Editing a minibinder against a bacterial DUF4241 protein

The target is a bacterial DUF4241 domain-containing protein.

Target sequence: MSTVTANPSGITLIEEELGGFGGFPDHLYLIDCGDGKFACNNATMSDGTVLDGLATFPTPDDAMHYTGLLKGLNGELVKKSFEEAREIAKGKPRLNCVLLFVAGHIVEVHFVR

Starting minibinder: MQLLDQIEFWHPELVVRLSLLDEGGIYAVEVVERAADGKRPPRRAVVRGDELAAGREYARVVRDWRRWFYRERAAARQ

All structures and binding effects described here come from computation, and none has been measured.

The first mutant, Q6W + R63H, changes Gln6 in the binder's first strand and Arg63 in its helix. The starting design has no reliable placement on the target, so what its residues touch is unknown. Put simply, Q6W + R63H is predicted to make this binder stick less tightly. The mutant cannot be placed either, and the loss cannot be assigned to the bulky tryptophan or to the histidine alone. Both edits are dropped.

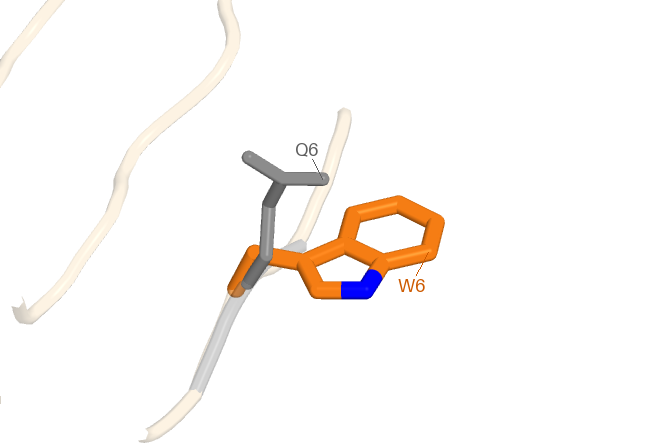
Q6W is shown with the old binder overlaid on the new pose, the old side chain gray and the new one orange; target residues, blue in close-ups, are too distant to appear. The close-ups each come from a single predicted structure, whose polar contacts are dashed; the discussion ignores those that don't recur across predictions.

W10R replaces the binder's Trp10, a first-strand residue whose partners are likewise unknown. The computed result is a step back from the best design so far. No dependable contacts emerge, but trading a broad aromatic ring for a flexible, charged chain may remove a useful nonpolar surface. Trp10 stays.

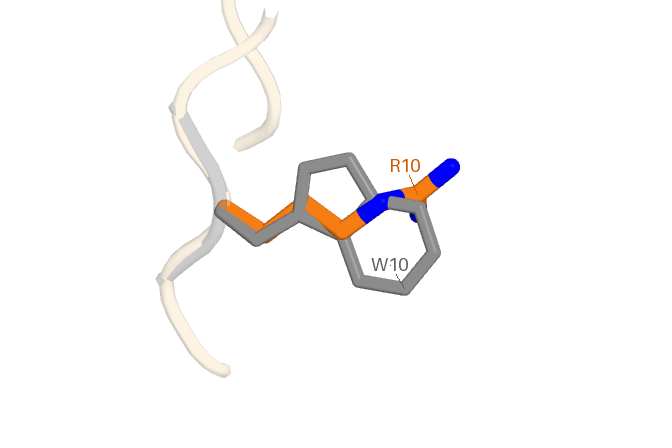
W10R is shown with the old binder overlaid on the new pose and no target residue in range.

R63G removes the side chain of the binder's helical Arg63, which has no established contacts. With R63G, the binder's predicted hold on the target is essentially unchanged. Gly63 just grazes Gly22 in a target loop. Glycine usually destabilizes a helix, and this slight contact brings no evident gain, so the edit is not kept.

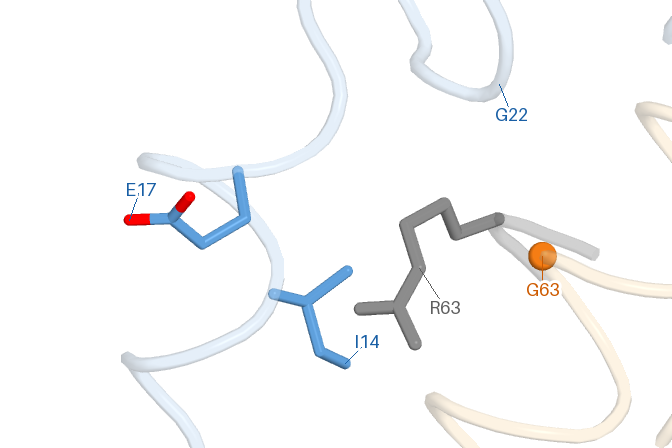
R63G is shown with target Ile14, Glu17 and Gly22.

Q6H + F9Y alters two first-strand residues of the starting binder, neither with known partners. In silico, this mutant's affinity declines relative to the best design so far. Its position on the target is uncertain, and either the new imidazole at position 6 or the added hydroxyl at position 9 could be responsible. Neither is carried forward.

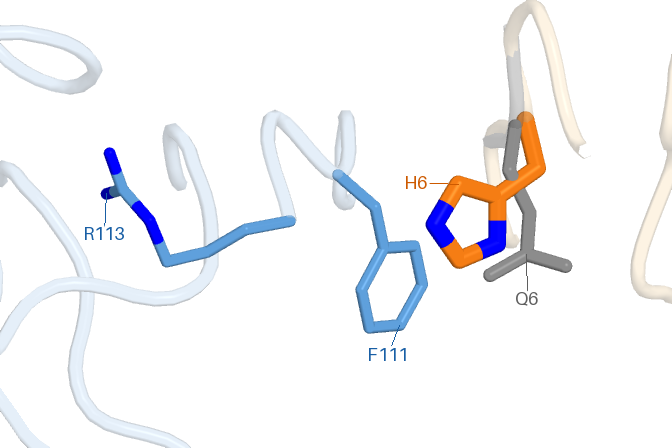
Q6H is shown with target Phe111 and Arg113, the old binder overlaid on the new pose.

Y70F takes the hydroxyl off Tyr70, a binder helix residue with undetermined contacts. The edit is predicted to leave binding about where it was. The complex remains poorly defined, so the result suggests only that the hydroxyl matters little in this design. Tyr70 is retained.

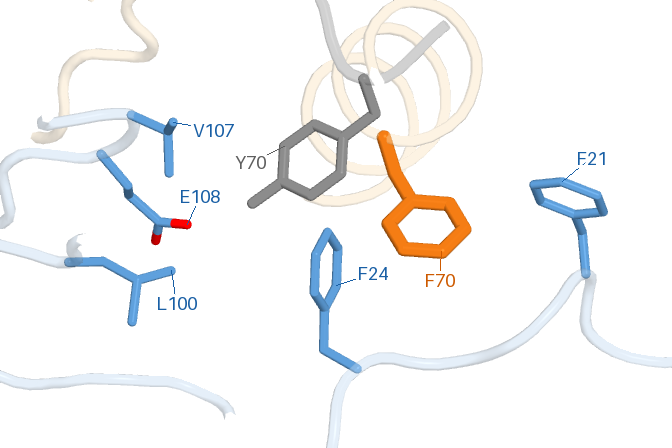
Y70F is shown with target Phe21, Phe24, Leu100, Val107 and Glu108.

I7V + W10R shortens the binder's Ile7 and again replaces Trp10, both in the first strand and without assigned partners. With I7V + W10R, the modelled complex seems more loosely bound. There are no trustworthy contacts to inspect. Since W10R is unfavorable alone, the result says little about valine, and the pair is discarded.

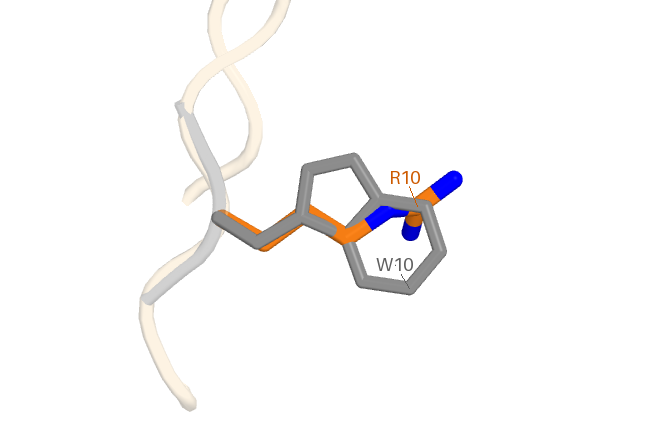
W10R from this pair appears with the old binder superimposed on the new pose and no target residue nearby.

W10Y puts a smaller aromatic ring in place of the binder's Trp10, whose surroundings are still undefined. Put simply, W10Y is expected to make the binder stick less tightly. No reliable interface explains this, though it hints that an aromatic ring alone is not enough and that tryptophan's size or shape matters. The edit is set aside.

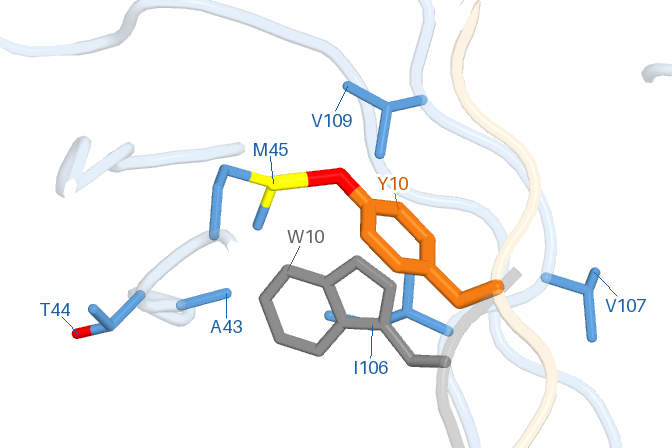
W10Y is shown with target Ala43, Thr44, Met45, Ile106, Val107 and Val109.

W10R + A59F combines arginine in the binder's first strand with phenylalanine in its helix. Neither Trp10 nor Ala59 has known contacts to compare. The prediction is a regression from the best design so far. The mutant finds no settled position, and a ring added at position 59 apparently cannot make up for the one lost at position 10. The starting design stands.

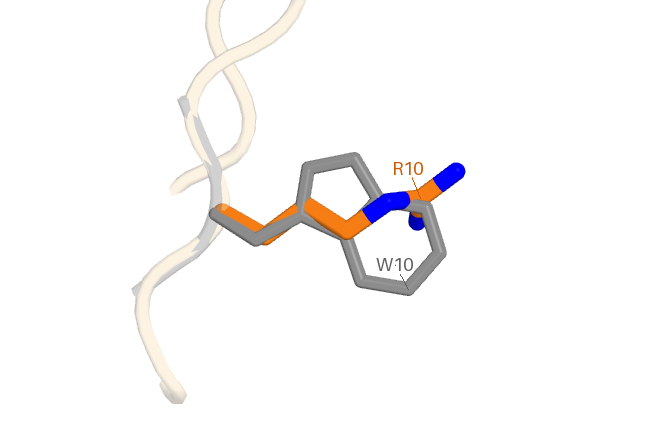
W10R is drawn with the old binder laid over the new pose, without any target residue close enough to include.

F9A cuts the binder's first-strand Phe9, its partners unresolved, down to a methyl group. With F9A, the binder's computed hold on the target loosens. Contacts offer no explanation, but the ring may supply packing surface, and alanine also favors a strand less than phenylalanine does. Phe9 stays.

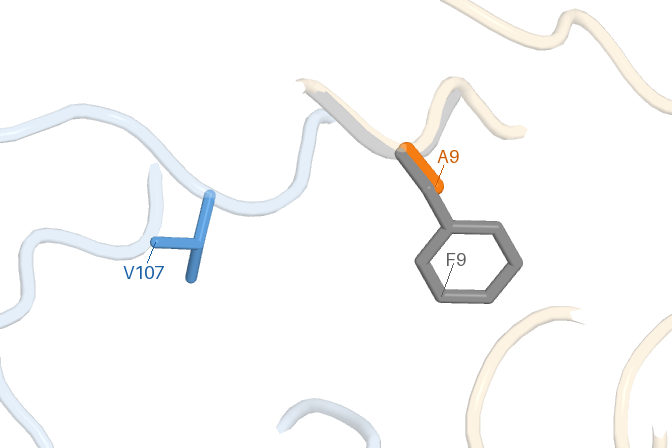
F9A is shown with target Val107, the old binder overlaid on the new pose.

E8N + W68T removes a negative charge from the binder's first strand and a large ring from its helix. What Glu8 and Trp68 touch at this stage is unknown. In silico, affinity falls below that of the best design so far. Without a credible placement or a test of each edit alone, the cause stays open. Both are dropped.

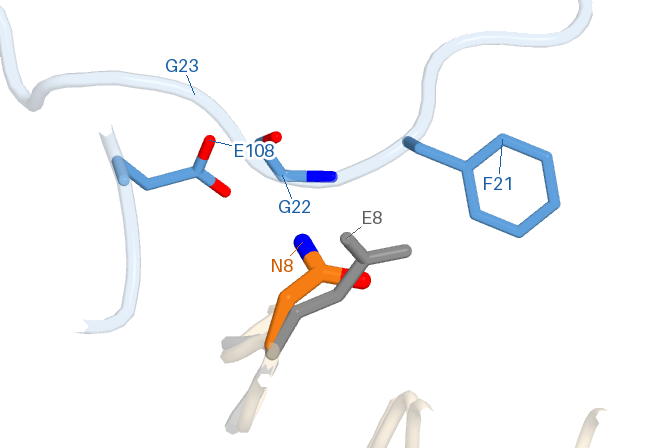
E8N is shown with target Phe21, Gly22, Gly23 and Glu108, the old binder overlaid on the new pose.

V62Y + R73E enlarges Val62 and reverses the charge of Arg73, two binder helix residues with no defined partners. The pair is predicted to weaken binding. Crowding by tyrosine and the charge reversal are both possible causes, but the structure is too uncertain to distinguish them. Neither edit is kept.

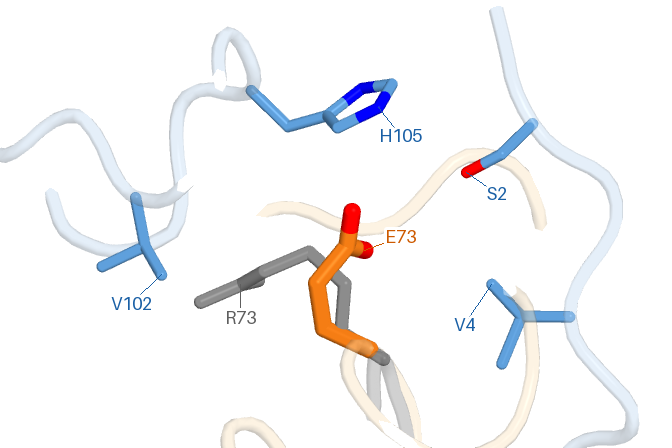
R73E is shown with target Ser2, Val4, Val102 and His105, the old binder overlaid on the new pose.

D5Q swaps the binder's Asp5, a first-strand residue of unknown contacts, for a longer, neutral amide. With D5Q, the predicted complex seems more loosely bound. The binder still lacks a clear docking position, so no particular interaction accounts for the loss. Asp5 remains.

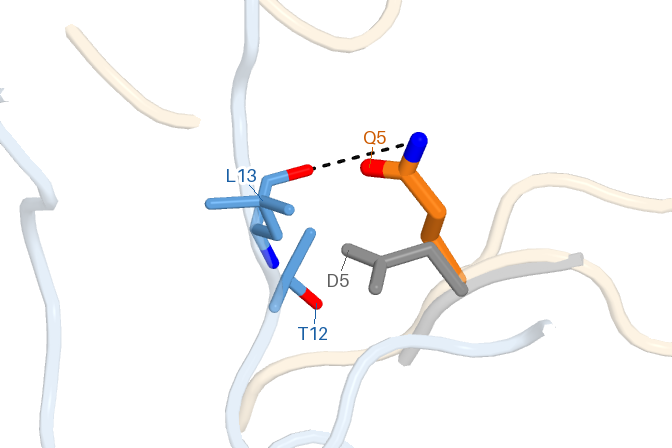
D5Q is shown with target Thr12 and Leu13, the old binder overlaid on the new pose.

D5E + I7S lengthens the acid at binder position 5 and makes position 7 small and polar. Neither original strand residue has established partners. Put simply, the pair is predicted to make the binder stick less tightly. Losing isoleucine's nonpolar, strand-favoring side chain is a plausible cause, but the contacts are unreliable and D5E may contribute. The starting design is still the best design so far.

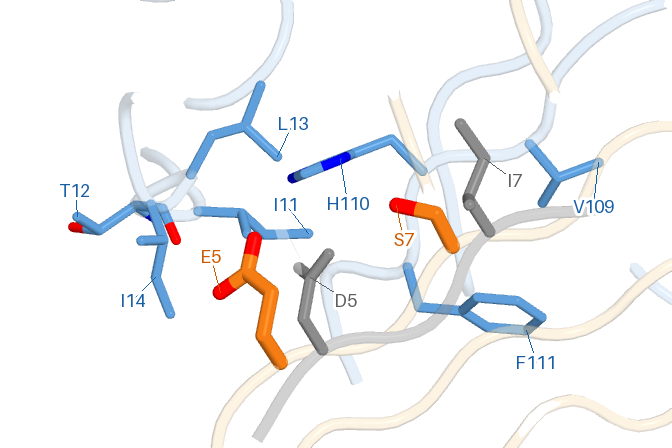
D5E + I7S is shown with target Ile11, Thr12, Leu13, Ile14, Val109, His110 and Phe111.

A59R places a long, positive side chain on the binder's helix, where Ala59 has no known contacts. The computed result is a large improvement on the best design so far. The binder now takes a defined position on the target, yet Arg59 itself makes no persistent contact with it. The effect may be indirect, perhaps through overall charge or by favoring one arrangement of the binder. A59R is carried forward.

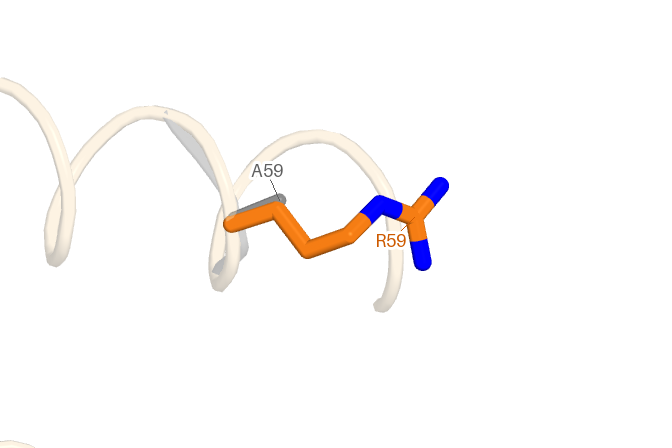
A59R is shown with the old binder overlaid on the new pose and no target residue within drawing distance.

Q6R is made on the A59R design, where binder Gln6 rests against target Phe111 and shares a backbone hydrogen bond with it. With Q6R, the binder's predicted hold on the target tightens. Arg6 keeps both interactions, so the contacts do not show why. Its longer chain and flat, charged tip may suit the aromatic ring better, or its charge may complement a target that is acidic overall. Tryptophan and histidine were tried here only in pairs on the starting design, so they make poor comparisons. Q6R is kept.

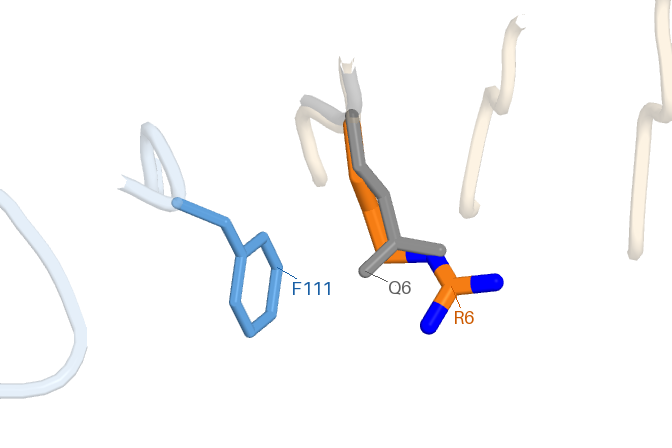
Q6R is shown with target Phe111.

W10R is now made on the Q6R + A59R design. Here binder Trp10 nestles against target Ala43, Met45, Ile106, Val107 and Val109, and its backbone hydrogen-bonds to that of Val107. In silico, the mutant's affinity drops far below that of the best design so far. The binder also loses its defined placement. Tryptophan probably anchors it on this hydrophobic patch, where arginine would have to bury a charge. That reading fits the earlier W10R mutants, and also W10Y, whose smaller ring would cover less of the patch. Trp10 is retained.

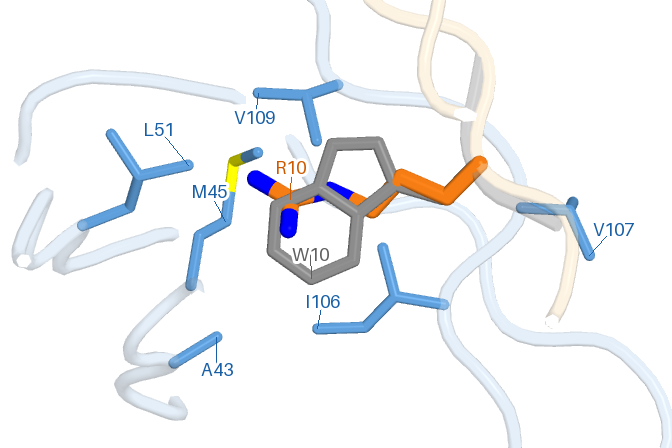
W10R is shown with target Ala43, Met45, Leu51, Ile106, Val107 and Val109, the mutant overlaid on the earlier design's pose.

R67A trims Arg67, a binder helix residue that makes no lasting contact with the target. The edit leaves predicted binding about the same. Ala67 does not engage the target either. Elsewhere, binder Val47 loses its packing against target Ser2 and Thr3, and binder Arg60 loses a hydrogen bond to the backbone of target Val4. These contacts with the target's N-terminus therefore seem to contribute little. The edit is not adopted.

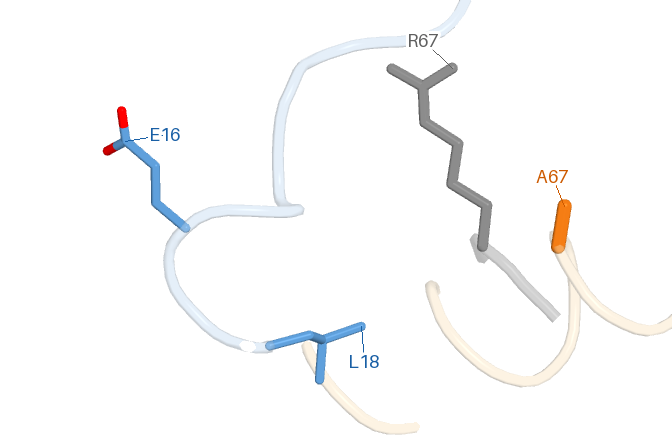
R67A is shown with target Glu16 and Leu18.

G38H + R77E changes binder Gly38, a loop residue with no regular target partner, and helical Arg77, which brushes target Val102 and Ala103. With G38H + R77E, the modelled complex seems more loosely bound. His38 only grazes target Ser46, while Glu77 has no stable contact. The loop may need glycine's flexibility, or the acidic target may disfavor another negative charge; this mutant cannot separate the two. Both edits are dropped.

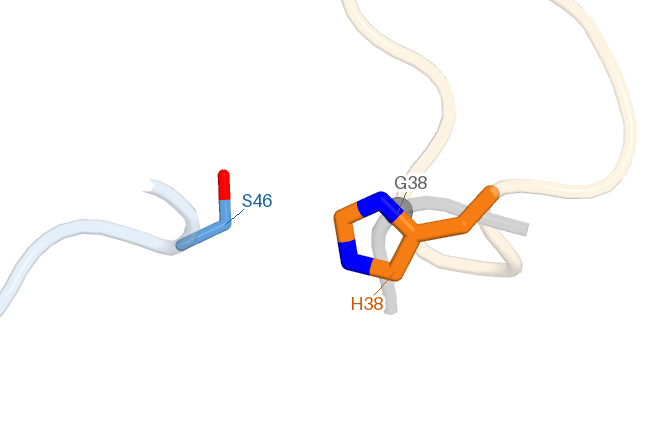
G38H is shown with target Ser46.

V61S + R77Y changes two binder helix residues. Val61 lightly contacts target Val4 and Ala6, and Arg77 skims target Val102 and Ala103. Put simply, V61S + R77Y is predicted to make the binder stick more tightly. The binder shifts on the target, Tyr77 lies against target His105, and Ser61 has no consistent partner. Binder Val31 lets go of target Val4, and binder Val47 of target Ser2 and Thr3. Ring-to-ring packing at His105 may outweigh these N-terminal contacts, although serine could also help by allowing the shift. Neither edit can take sole credit, and both are kept.

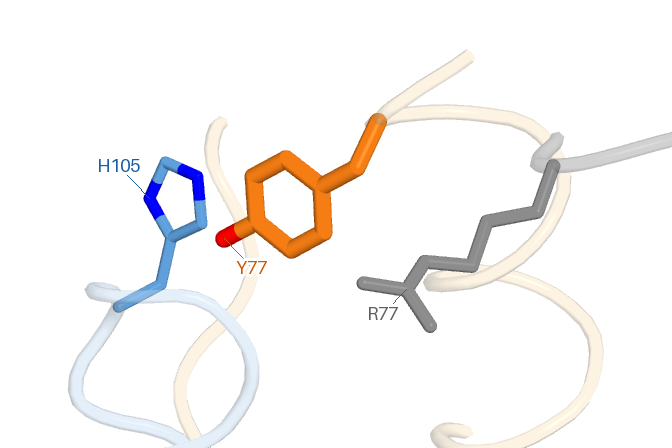
R77Y is shown with target His105, the old binder overlaid on the new pose.

The best design overall is Q6R + A59R + V61S + R77Y. It is predicted to bind far better than the starting design, with a confidently modelled interface.

Final sequence: MQLLDRIEFWHPELVVRLSLLDEGGIYAVEVVERAADGKRPPRRAVVRGDELAAGREYRRSVRDWRRWFYRERAAAYQ

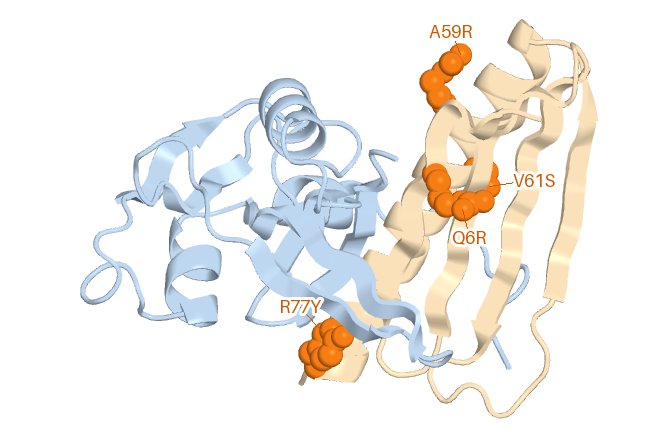
The whole final complex is shown with the target pale blue, the binder pale orange and the side chains changed by Q6R + A59R + V61S + R77Y as orange spheres.

The predictions favor a binder that pairs a strand with the target strand running from His105 to Phe111. Binder Arg6, Glu8 and Trp10 form backbone hydrogen bonds with target Phe111, Val109 and Val107, respectively. The clearest side-chain preference is for tryptophan at position 10, covering the hydrophobic patch of target Ala43, Met45, Ile106, Val107 and Val109. Arginine is favored over glutamine at position 6, where it joins binder Glu8 against target Phe111. Between them along the strand, binder Ile7 meets target His110, and further on binder Phe9 meets target Glu108. Sizeable nonpolar side chains appear to suit both, though only Phe9 was edited alone.

The binder's helix supplies the rest of the modelled interface. Arg66 forms a salt bridge with target Glu108 and leans on target Gly23 and Phe24, which suggests a long, positive side chain there, although no edit tests it. Binder Arg73 lies against target Val107, and an aromatic ring at position 77, favored together with Ser61, meets target His105. Arginine at binder position 59 is strongly favored despite having no steady partner, so positions outside the contact surface can matter too.

Above all, the predictions argue against giving up binder Trp10 for a charged residue or a smaller ring. They also disfavor alanine at position 9 and glutamine at position 5, at least in the starting design, and, less certainly, glutamate at positions 73 and 77. Contacts with the target's N-terminus appear expendable while the paired strand and its tryptophan anchor stay in place.